Side-chain substitutions in a nanobody against a YlxR domain-containing protein

The target was a YlxR domain-containing protein from Nocardiopsaceae.

Target sequence: MRQRARLDASGRLSPVRTCVGCRSRAAQSDLVRLVVEDGVVTPDPTRRMPGRGAYLHSDPQCWESAERRKVWSRVFPVPAGGLDTSRVAARVAAASHVGVGQASR

Starting nanobody (VHH), numbered sequentially along the chain: EVQLVESGGGLVQPGGSLTLSCAASGSTSSIIYTAWYRQAPGKKRELVAGILFFGSTNYADSVKGRFTISRDNAKNSVYLQMNSLRAEDTAVYYCAVYTDTYGGKQHWGQGTLVTVSS

Co-folded model of the target and the binder:
Amino acid sequence: MRQRARLDASGRLSPVRTCVGCRSRAAQSDLVRLVVEDGVVTPDPTRRMPGRGAYLHSDPQCWESAERRKVWSRVFPVPAGGLDTSRVAARVAAASHVGVGQASR
Amino acid sequence: EVQLVESGGGLVQPGGSLTLSCAASGSTSSIIYTAWYRQAPGKKRELVAGILFFGSTNYADSVKGRFTISRDNAKNSVYLQMNSLRAEDTAVYYCAVYTDTYGGKQHWGQGTLVTVSS
């Protein structure tokens, strides 16, 4: 199946990806790419990190759905100690925490 | 800056319960996520449970249904209620926070030892 492109929130064409939380398709630039680095699910906002990526809206409901549905173990290899999703949680929380301009660099 | 003090660790028999506390002081209004981690001898530190500032929680699969994380904002404290404890829950438990002012870095407490043994 060929991937389609979609206008993002800024009006720019971007590849389409599926959010692993809500399962909706969206412009790649409206999602945060996630990769696993040494057992840690790590946000990759520049999309330059190597490895298999998954995509998520930086939105509490999408994060909650991904956690409830145990998405991380289905999309990423799971080491013996499990996956650390704390960095994803922090990014979603920062996006929702109004009045914090420096957090959005 | 944020300071974290864990307490509540101790020796408990299998099937028993403990409550861990993490008291935060300093710049606590910047805390956006608080988590408990644990590290058993010879193993990597692992995430146990976390709570976001808006109340949502997450749990490691190994503790779901047995452990509960909660927060008391008036006391700037986060708790981990641990029930149905097993030998494999033996570890040093650490409290950690993310703040919106530190670019995703965590701040860690000193840890509290939990030993589950007959």
């Amino acid at each position: 199946m060929r991937q389609r492109a979609r206008l993002d929130a800024s009006g720019r064409l971007s590849p389409v990806r599926t959010c692993v939380g809500c399962r909706s398709r969206a412009a790649q630039s409206d999602l945060v790419r996630l990769v696993v680095e040494d057992g840690v699910v790590t946000p990759d906002p520049t999309r330059r990190m190597p490895g298999r990526g998954a995509y998520l809206h930086s939105d509490p409901q999408c994060w909650e759905s991904a956690e409830r549905r145990k998405v991380w173990s289905r999309v990423f290899p799971v080491p013996a100690g499990g996956l650390d999703t704390s960095r994803v949680a922090a990014r979603v929380a920062a996006a929702s925490h109004v009045g914090v301009g420096q957090a959005s660099r | 800056e944020v300071q974290l003090v864990e307490s509540g660790g101790g020796l408990v028999q299998p099937g028993g319960s403990l409550t861990l506390s993490c008291a935060a002081s300093g710049s606590t209004s910047s805390i956006i996520y608080t988590a408990w981690y644990r590290q058993a001898p010879g193993k990597k530190r692992e995430l146990v449970a976390g709570i976001l500032f808006f109340g949502s929680t997450n749990y490691a699969d190994s503790v779901k249904g047995r452990f509960t994380i909660s927060r008391d904002n008036a006391k700037n404290s986060v708790y981990l209620q641990m029930n149905s404890l097993r030998a494999e829950d033996t570890a040093v438990y650490y409290c950690a926070v993310y703040t919106d002012t530190y670019g995703g870095k965590q701040h860690w407490g000193q840890g509290t030892l939990v030993t589950v043994s007959s």

All structures and binding effects described here were predicted by computation, and none was measured.

1. In the model, N58H, in the binder's CDR2, appeared to leave it far better at binding than the starting design. Asparagine had rested against target W63 and E67 and hydrogen-bonded to T85, and histidine kept the same partners. Its larger side chain may have covered the tryptophan more fully, though the contacts alone did not explain the gain. This design became the template, the best so far and the basis for further substitutions.

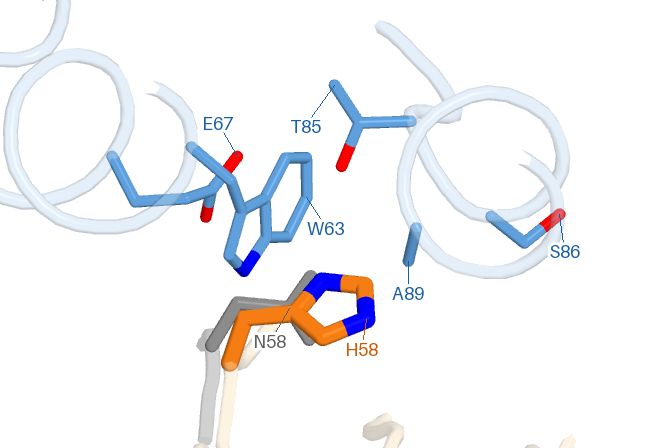
N58H beside target W63, E67, T85, S86 and A89, with the old side chain gray, the new one orange and target residues blue. These views use one predicted model apiece and draw its polar contacts as dashes; the discussion ignores those that don't recur across predictions.

2. The predicted effect of F54K in CDR2, judged against the template, was a large reduction in binding. Phenylalanine had lain against target P60 and V92, whereas the lysine design could not be placed reliably on the target. A charged amine was probably a poor replacement for a ring on this nonpolar patch.

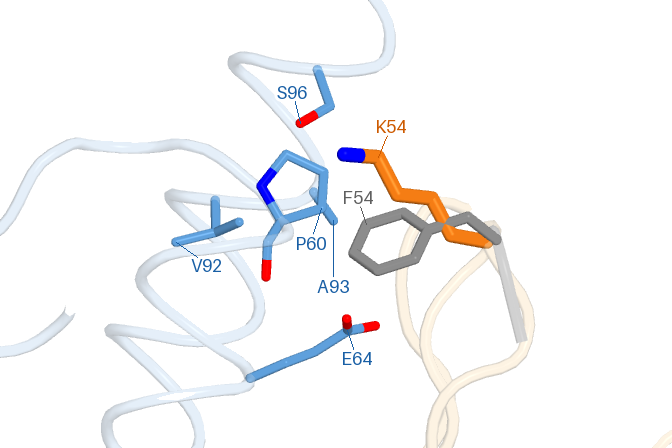
F54K, laid onto the template's pose, with target P60, E64, V92, A93 and S96.

3. Bearing Y98H in CDR3, the binder was predicted to bind with about unchanged strength. Histidine met target A90 as tyrosine had, suggesting that a smaller aromatic ring could cover the alanine's methyl group. Binder H58 also reached target A89, without evident benefit, and the template kept Y98.

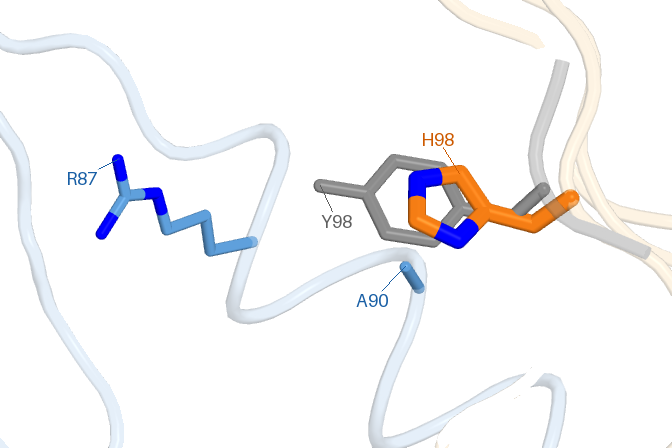
Y98H with target R87 and A90.

4. Once S56R was in CDR2, computed affinity was far lower. Serine had sat against target E64, and the arginine design had no dependable binding geometry. Although arginine can pair with glutamate, its long side chain may not have fitted the space that serine occupied.

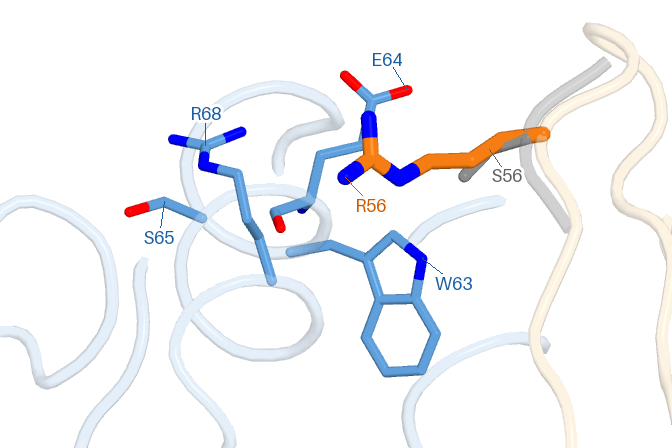
S56R, laid onto the template's pose, with target W63, E64, S65 and R68.

5. Introducing Y98L into the binder sharply lowered its predicted affinity. The tyrosine had leaned on target A90, but leucine gave no trustworthy complex. Since the more polar histidine had been tolerated, a flat ring seemed to matter more here than hydrophobicity alone.

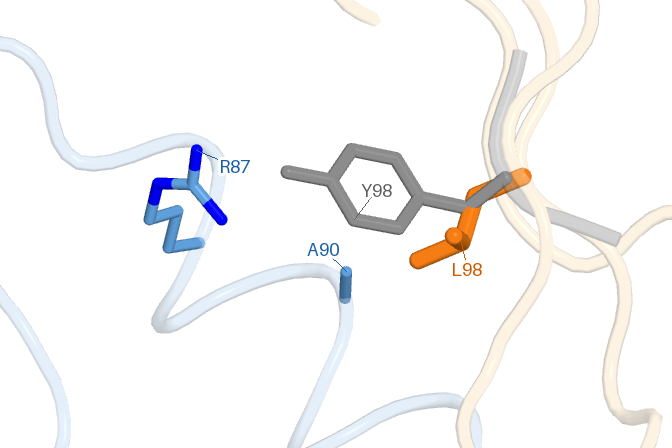
Y98L with target R87 and A90.

6. In the model, Y98R appeared to leave the binder far worse at binding. No convincing arrangement replaced the one in which tyrosine touched target A90. Arginine removed the aromatic ring and would have brought a positive charge near target R87, and either change could have contributed.

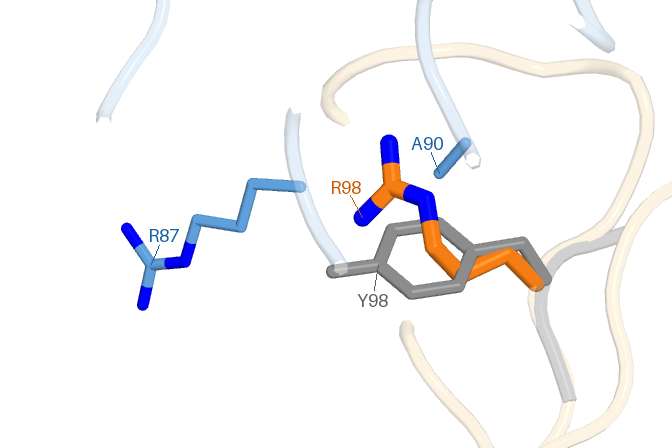
Y98R, laid onto the template's pose, with target R87 and A90.

7. The computed effect of S56T was a large reduction in binding relative to the template. Threonine retained a hydroxyl and added only a methyl group where serine had met target E64, yet the binder's placement became uncertain. The site may have been too tight for branching, or the loop may have needed serine's conformational freedom.

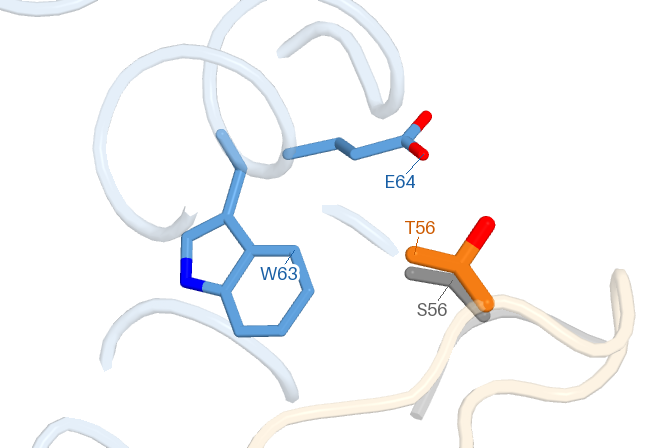
S56T with target W63 and E64.

8. Bearing F54I, the binder was predicted to bind far less strongly. Isoleucine was nonpolar like the ring that had covered target P60 and V92, but it yielded no reliable complex. Its shorter, branched shape probably could not span the same surface.

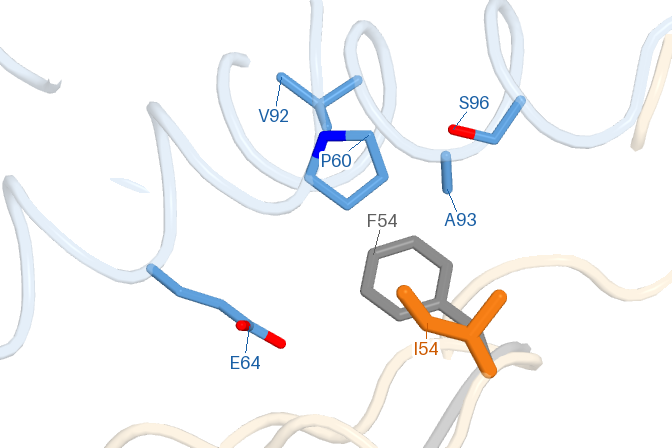
F54I with target P60, E64, V92, A93 and S96.

9. Once F54A was in the sequence, expected affinity was far lower. Only a methyl group remained of the side chain that had reached target P60 and V92, and the binder had no well-defined position. Because alanine added neither bulk nor charge, the loss of the ring itself was the likely cause.

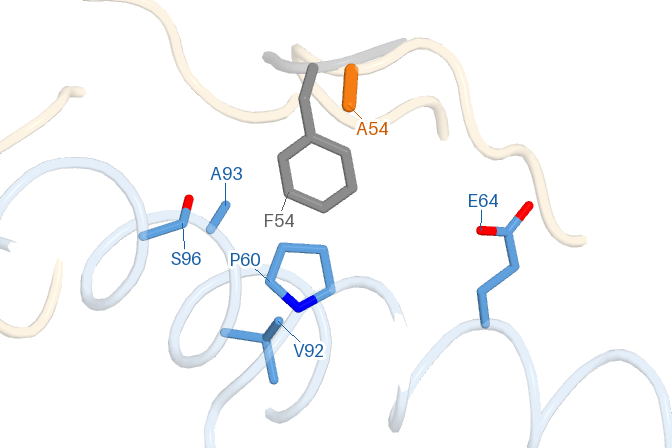
F54A with target P60, E64, V92, A93 and S96.

10. Introducing S56H greatly lowered the binder's modelled affinity. With a ring replacing the serine beside target E64, no credible complex emerged. Arginine, threonine and histidine differ in chemistry but are all larger than serine, which pointed to limited room as the shared problem.

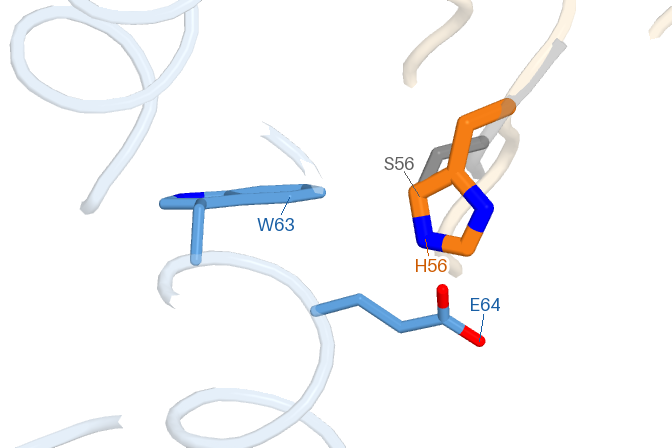
S56H with target W63 and E64.

11. In the model, F54N appeared to leave the binder much worse at binding. Its placement was too uncertain for new contacts to be assigned. A small polar amide, which is costly to remove from water, presumably offered little to target P60 and V92, where phenylalanine had rested.

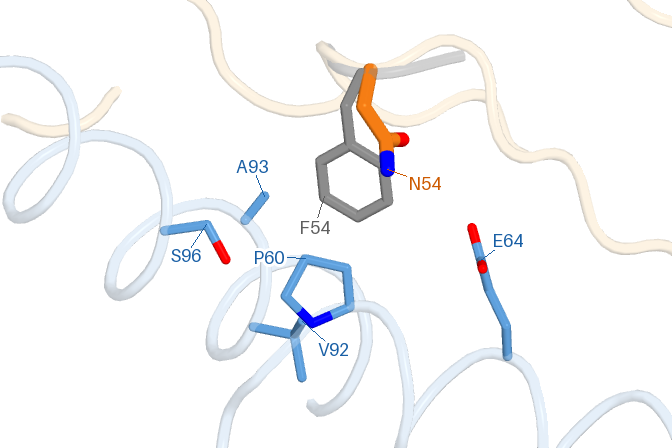
F54N, laid onto the template's pose, with target P60, E64, V92, A93 and S96.

12. The predicted effect of Y98F, judged against the template, was roughly neutral. Phenylalanine preserved the contact with target A90, so the tyrosine hydroxyl seemed dispensable. This fitted a preference for aromatic rings at binder position 98, but the substitution was not carried forward.

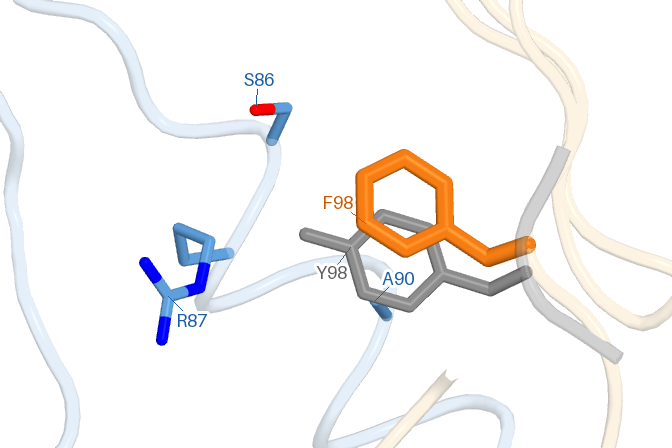
Y98F with target S86, R87 and A90.

13. Bearing F54M, the binder was computed to bind far less strongly. Methionine still touched target P60 but lost phenylalanine's contact with V92. Even a long hydrophobic side chain apparently could not stand in for the broad, rigid ring, and the template kept F54.

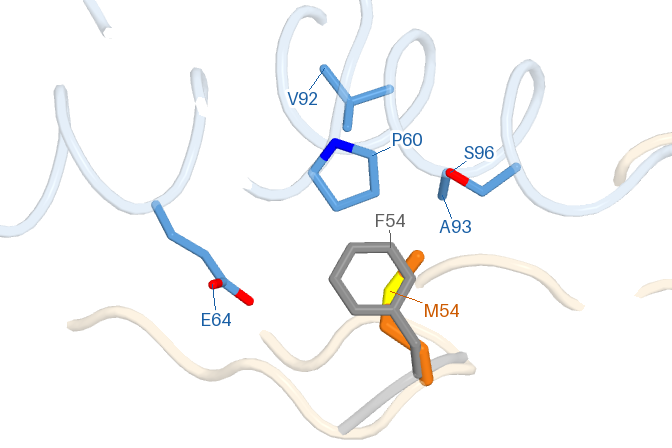
F54M with target P60, E64, V92, A93 and S96.

14. Once I32A was in CDR1, predicted affinity was far lower. Isoleucine had covered A93, A94 and H97 on a target helix, and the alanine design could not be positioned with confidence. Target alanines project very little, so the binder probably had to supply the bulk that closed the gap.

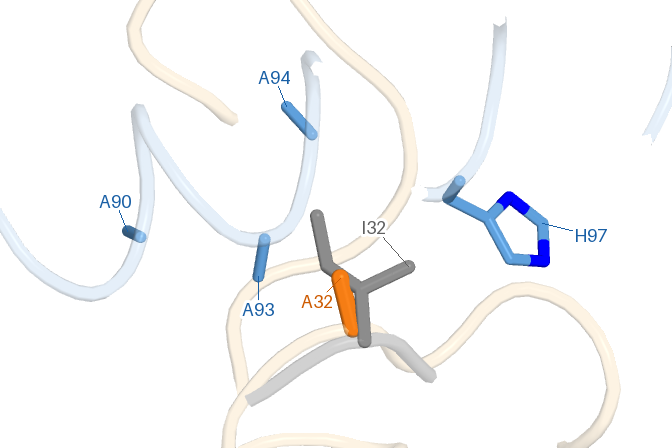
I32A, laid onto the template's pose, with target A90, A93, A94 and H97.

15. Introducing Y33G into CDR1 steeply lowered the binder's computed affinity. Tyrosine had lain along target S86, A89 and A90 on the same helix, and no dependable complex was found without it. Glycine removed that packing surface and may also have loosened the loop, effects this design could not separate.

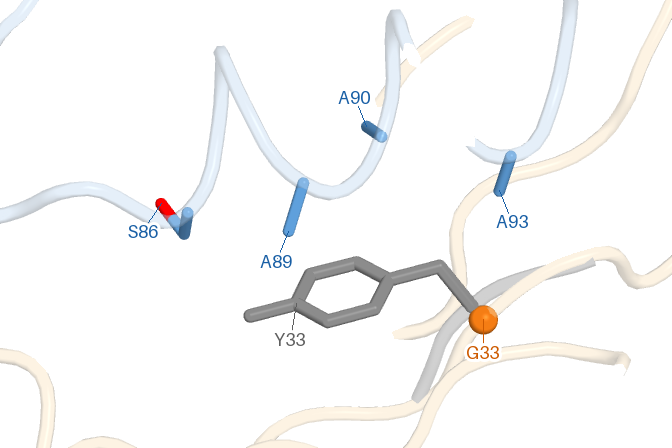
Y33G, laid onto the template's pose, with target S86, A89, A90 and A93.

16. In the model, G104I in CDR3 appeared to leave the binder far better at binding. Glycine had made no consistent contact, whereas isoleucine settled against target A90 and A94, probably burying more of the helix's nonpolar face. Elsewhere, binder Y37 regained the hydrogen bond and packing with target D84 seen in the starting design, binder F54 reached target S96, and binder Y33 lost target A90. This design, carrying N58H and G104I, became the template.

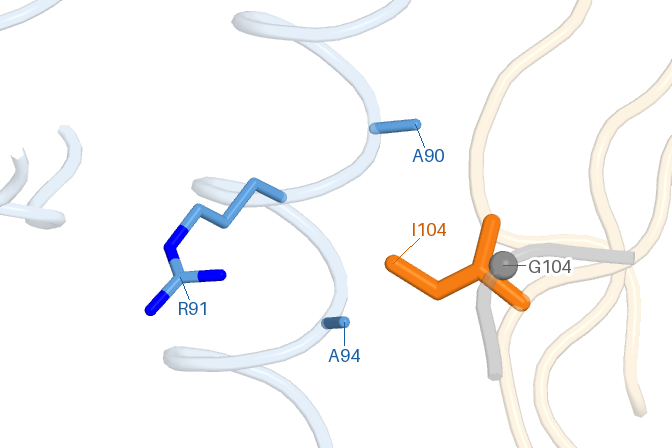
G104I with target A90, R91 and A94.

17. The predicted effect of H58M, judged against the new template, was about neutral. Histidine here lay against target W63 and E67 without the earlier hydrogen bond to T85, and methionine did likewise, suggesting that packing mattered more than histidine's particular chemistry. Binder Y33 gained a hydrogen bond to target S86, binder S56 touched target W63, and binder D61 formed a salt bridge with target K70. These additions brought no net benefit, and H58 stayed.

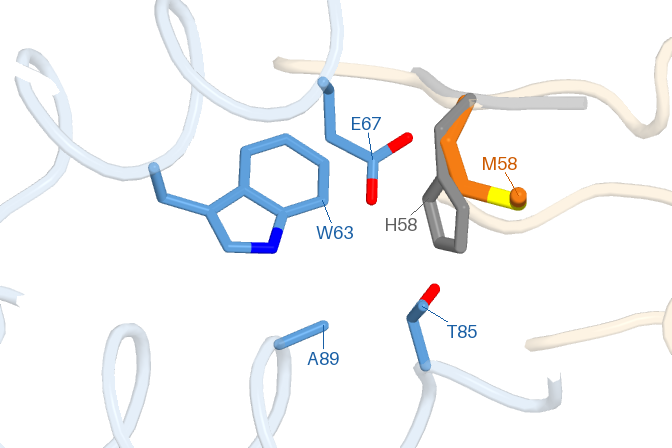
H58M with target W63, E67, T85 and A89.

18. Bearing L52T in CDR2, the binder was predicted to bind less strongly. Leucine had bridged target W63, A89 and A93, while the shorter, more polar threonine only grazed W63 and A89. Binder F54 shifted from target S96 to V92 and A93, and binder S56 moved its hydrogen bond from target E64 to W63. These adjustments apparently did not make up for the lost hydrophobic packing, so L52 was retained.

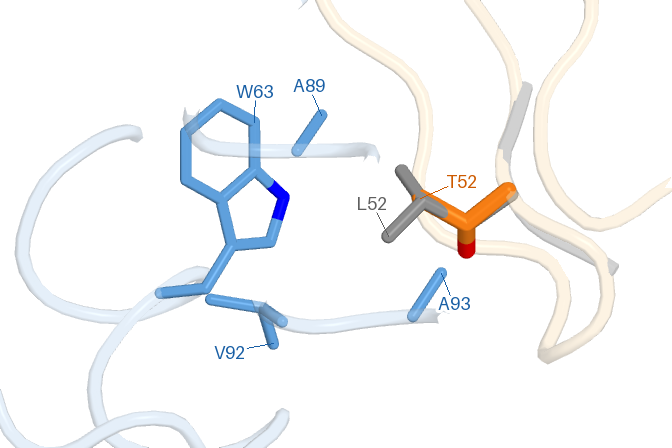
L52T with target W63, A89, V92 and A93.

19. Once Y98F was in the template containing I104, expected affinity was essentially unchanged. Phenylalanine met target S86 and A90 just as tyrosine had, again suggesting that the ring did the work. Binder Y37 lost its hydrogen bond and packing with target D84 at no evident net cost. The substitution was not adopted.

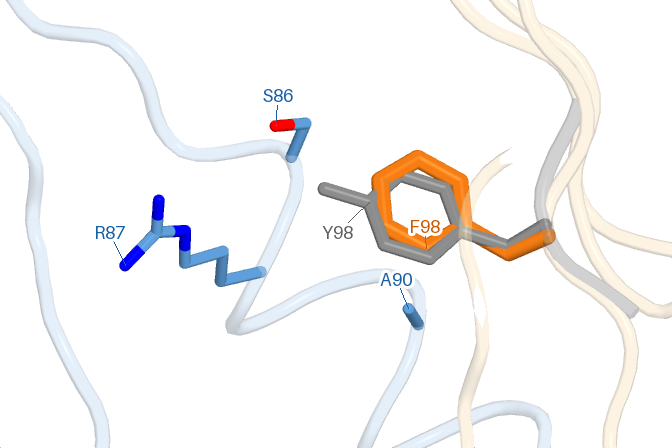
Y98F with target S86, R87 and A90.

The best overall was design 16, which carried N58H and G104I. It was predicted to bind far better than the starting nanobody, and its interface was modelled with confidence.

Final sequence: EVQLVESGGGLVQPGGSLTLSCAASGSTSSIIYTAWYRQAPGKKRELVAGILFFGSTHYADSVKGRFTISRDNAKNSVYLQMNSLRAEDTAVYYCAVYTDTYGIKQHWGQGTLVTVSS

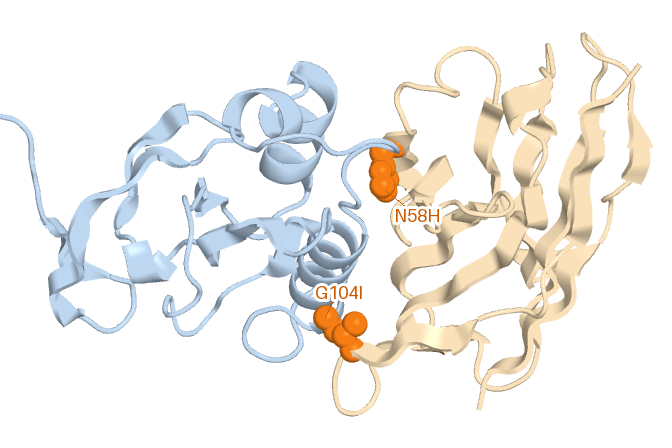
The whole final complex, with the target pale blue, the binder pale orange and the side chains introduced by N58H and G104I as orange spheres.

Against this target, the predictions favored covering the alanine-rich helical face, A89, A90, A93 and A94, with substantial nonpolar or aromatic side chains. Binder I32, Y33, L52, Y98 and I104 provided that cover. Shortening the side chain at 32, 33 or 52 reduced predicted binding, while placing isoleucine at 104 greatly increased it. Position 98 appeared to need an aromatic ring, with tyrosine, phenylalanine and histidine serving about equally.

Along the target helix bearing P60, W63, E64 and E67, the predictions favored phenylalanine at binder position 54, a small serine at 56, and histidine or methionine at 58. Binder F53 also touched target A93, S96 and H97, and framework residues Y37, E46 and L47 met the target around G81, D84 and S86. Those binder positions were never varied, so their preferences remained unknown.

The predictions argued against enlarging binder S56 even by a methyl group, replacing the ring at 54 or 98 with a nonaromatic side chain, however hydrophobic, and trimming the binder residues that reached down to the target's alanines.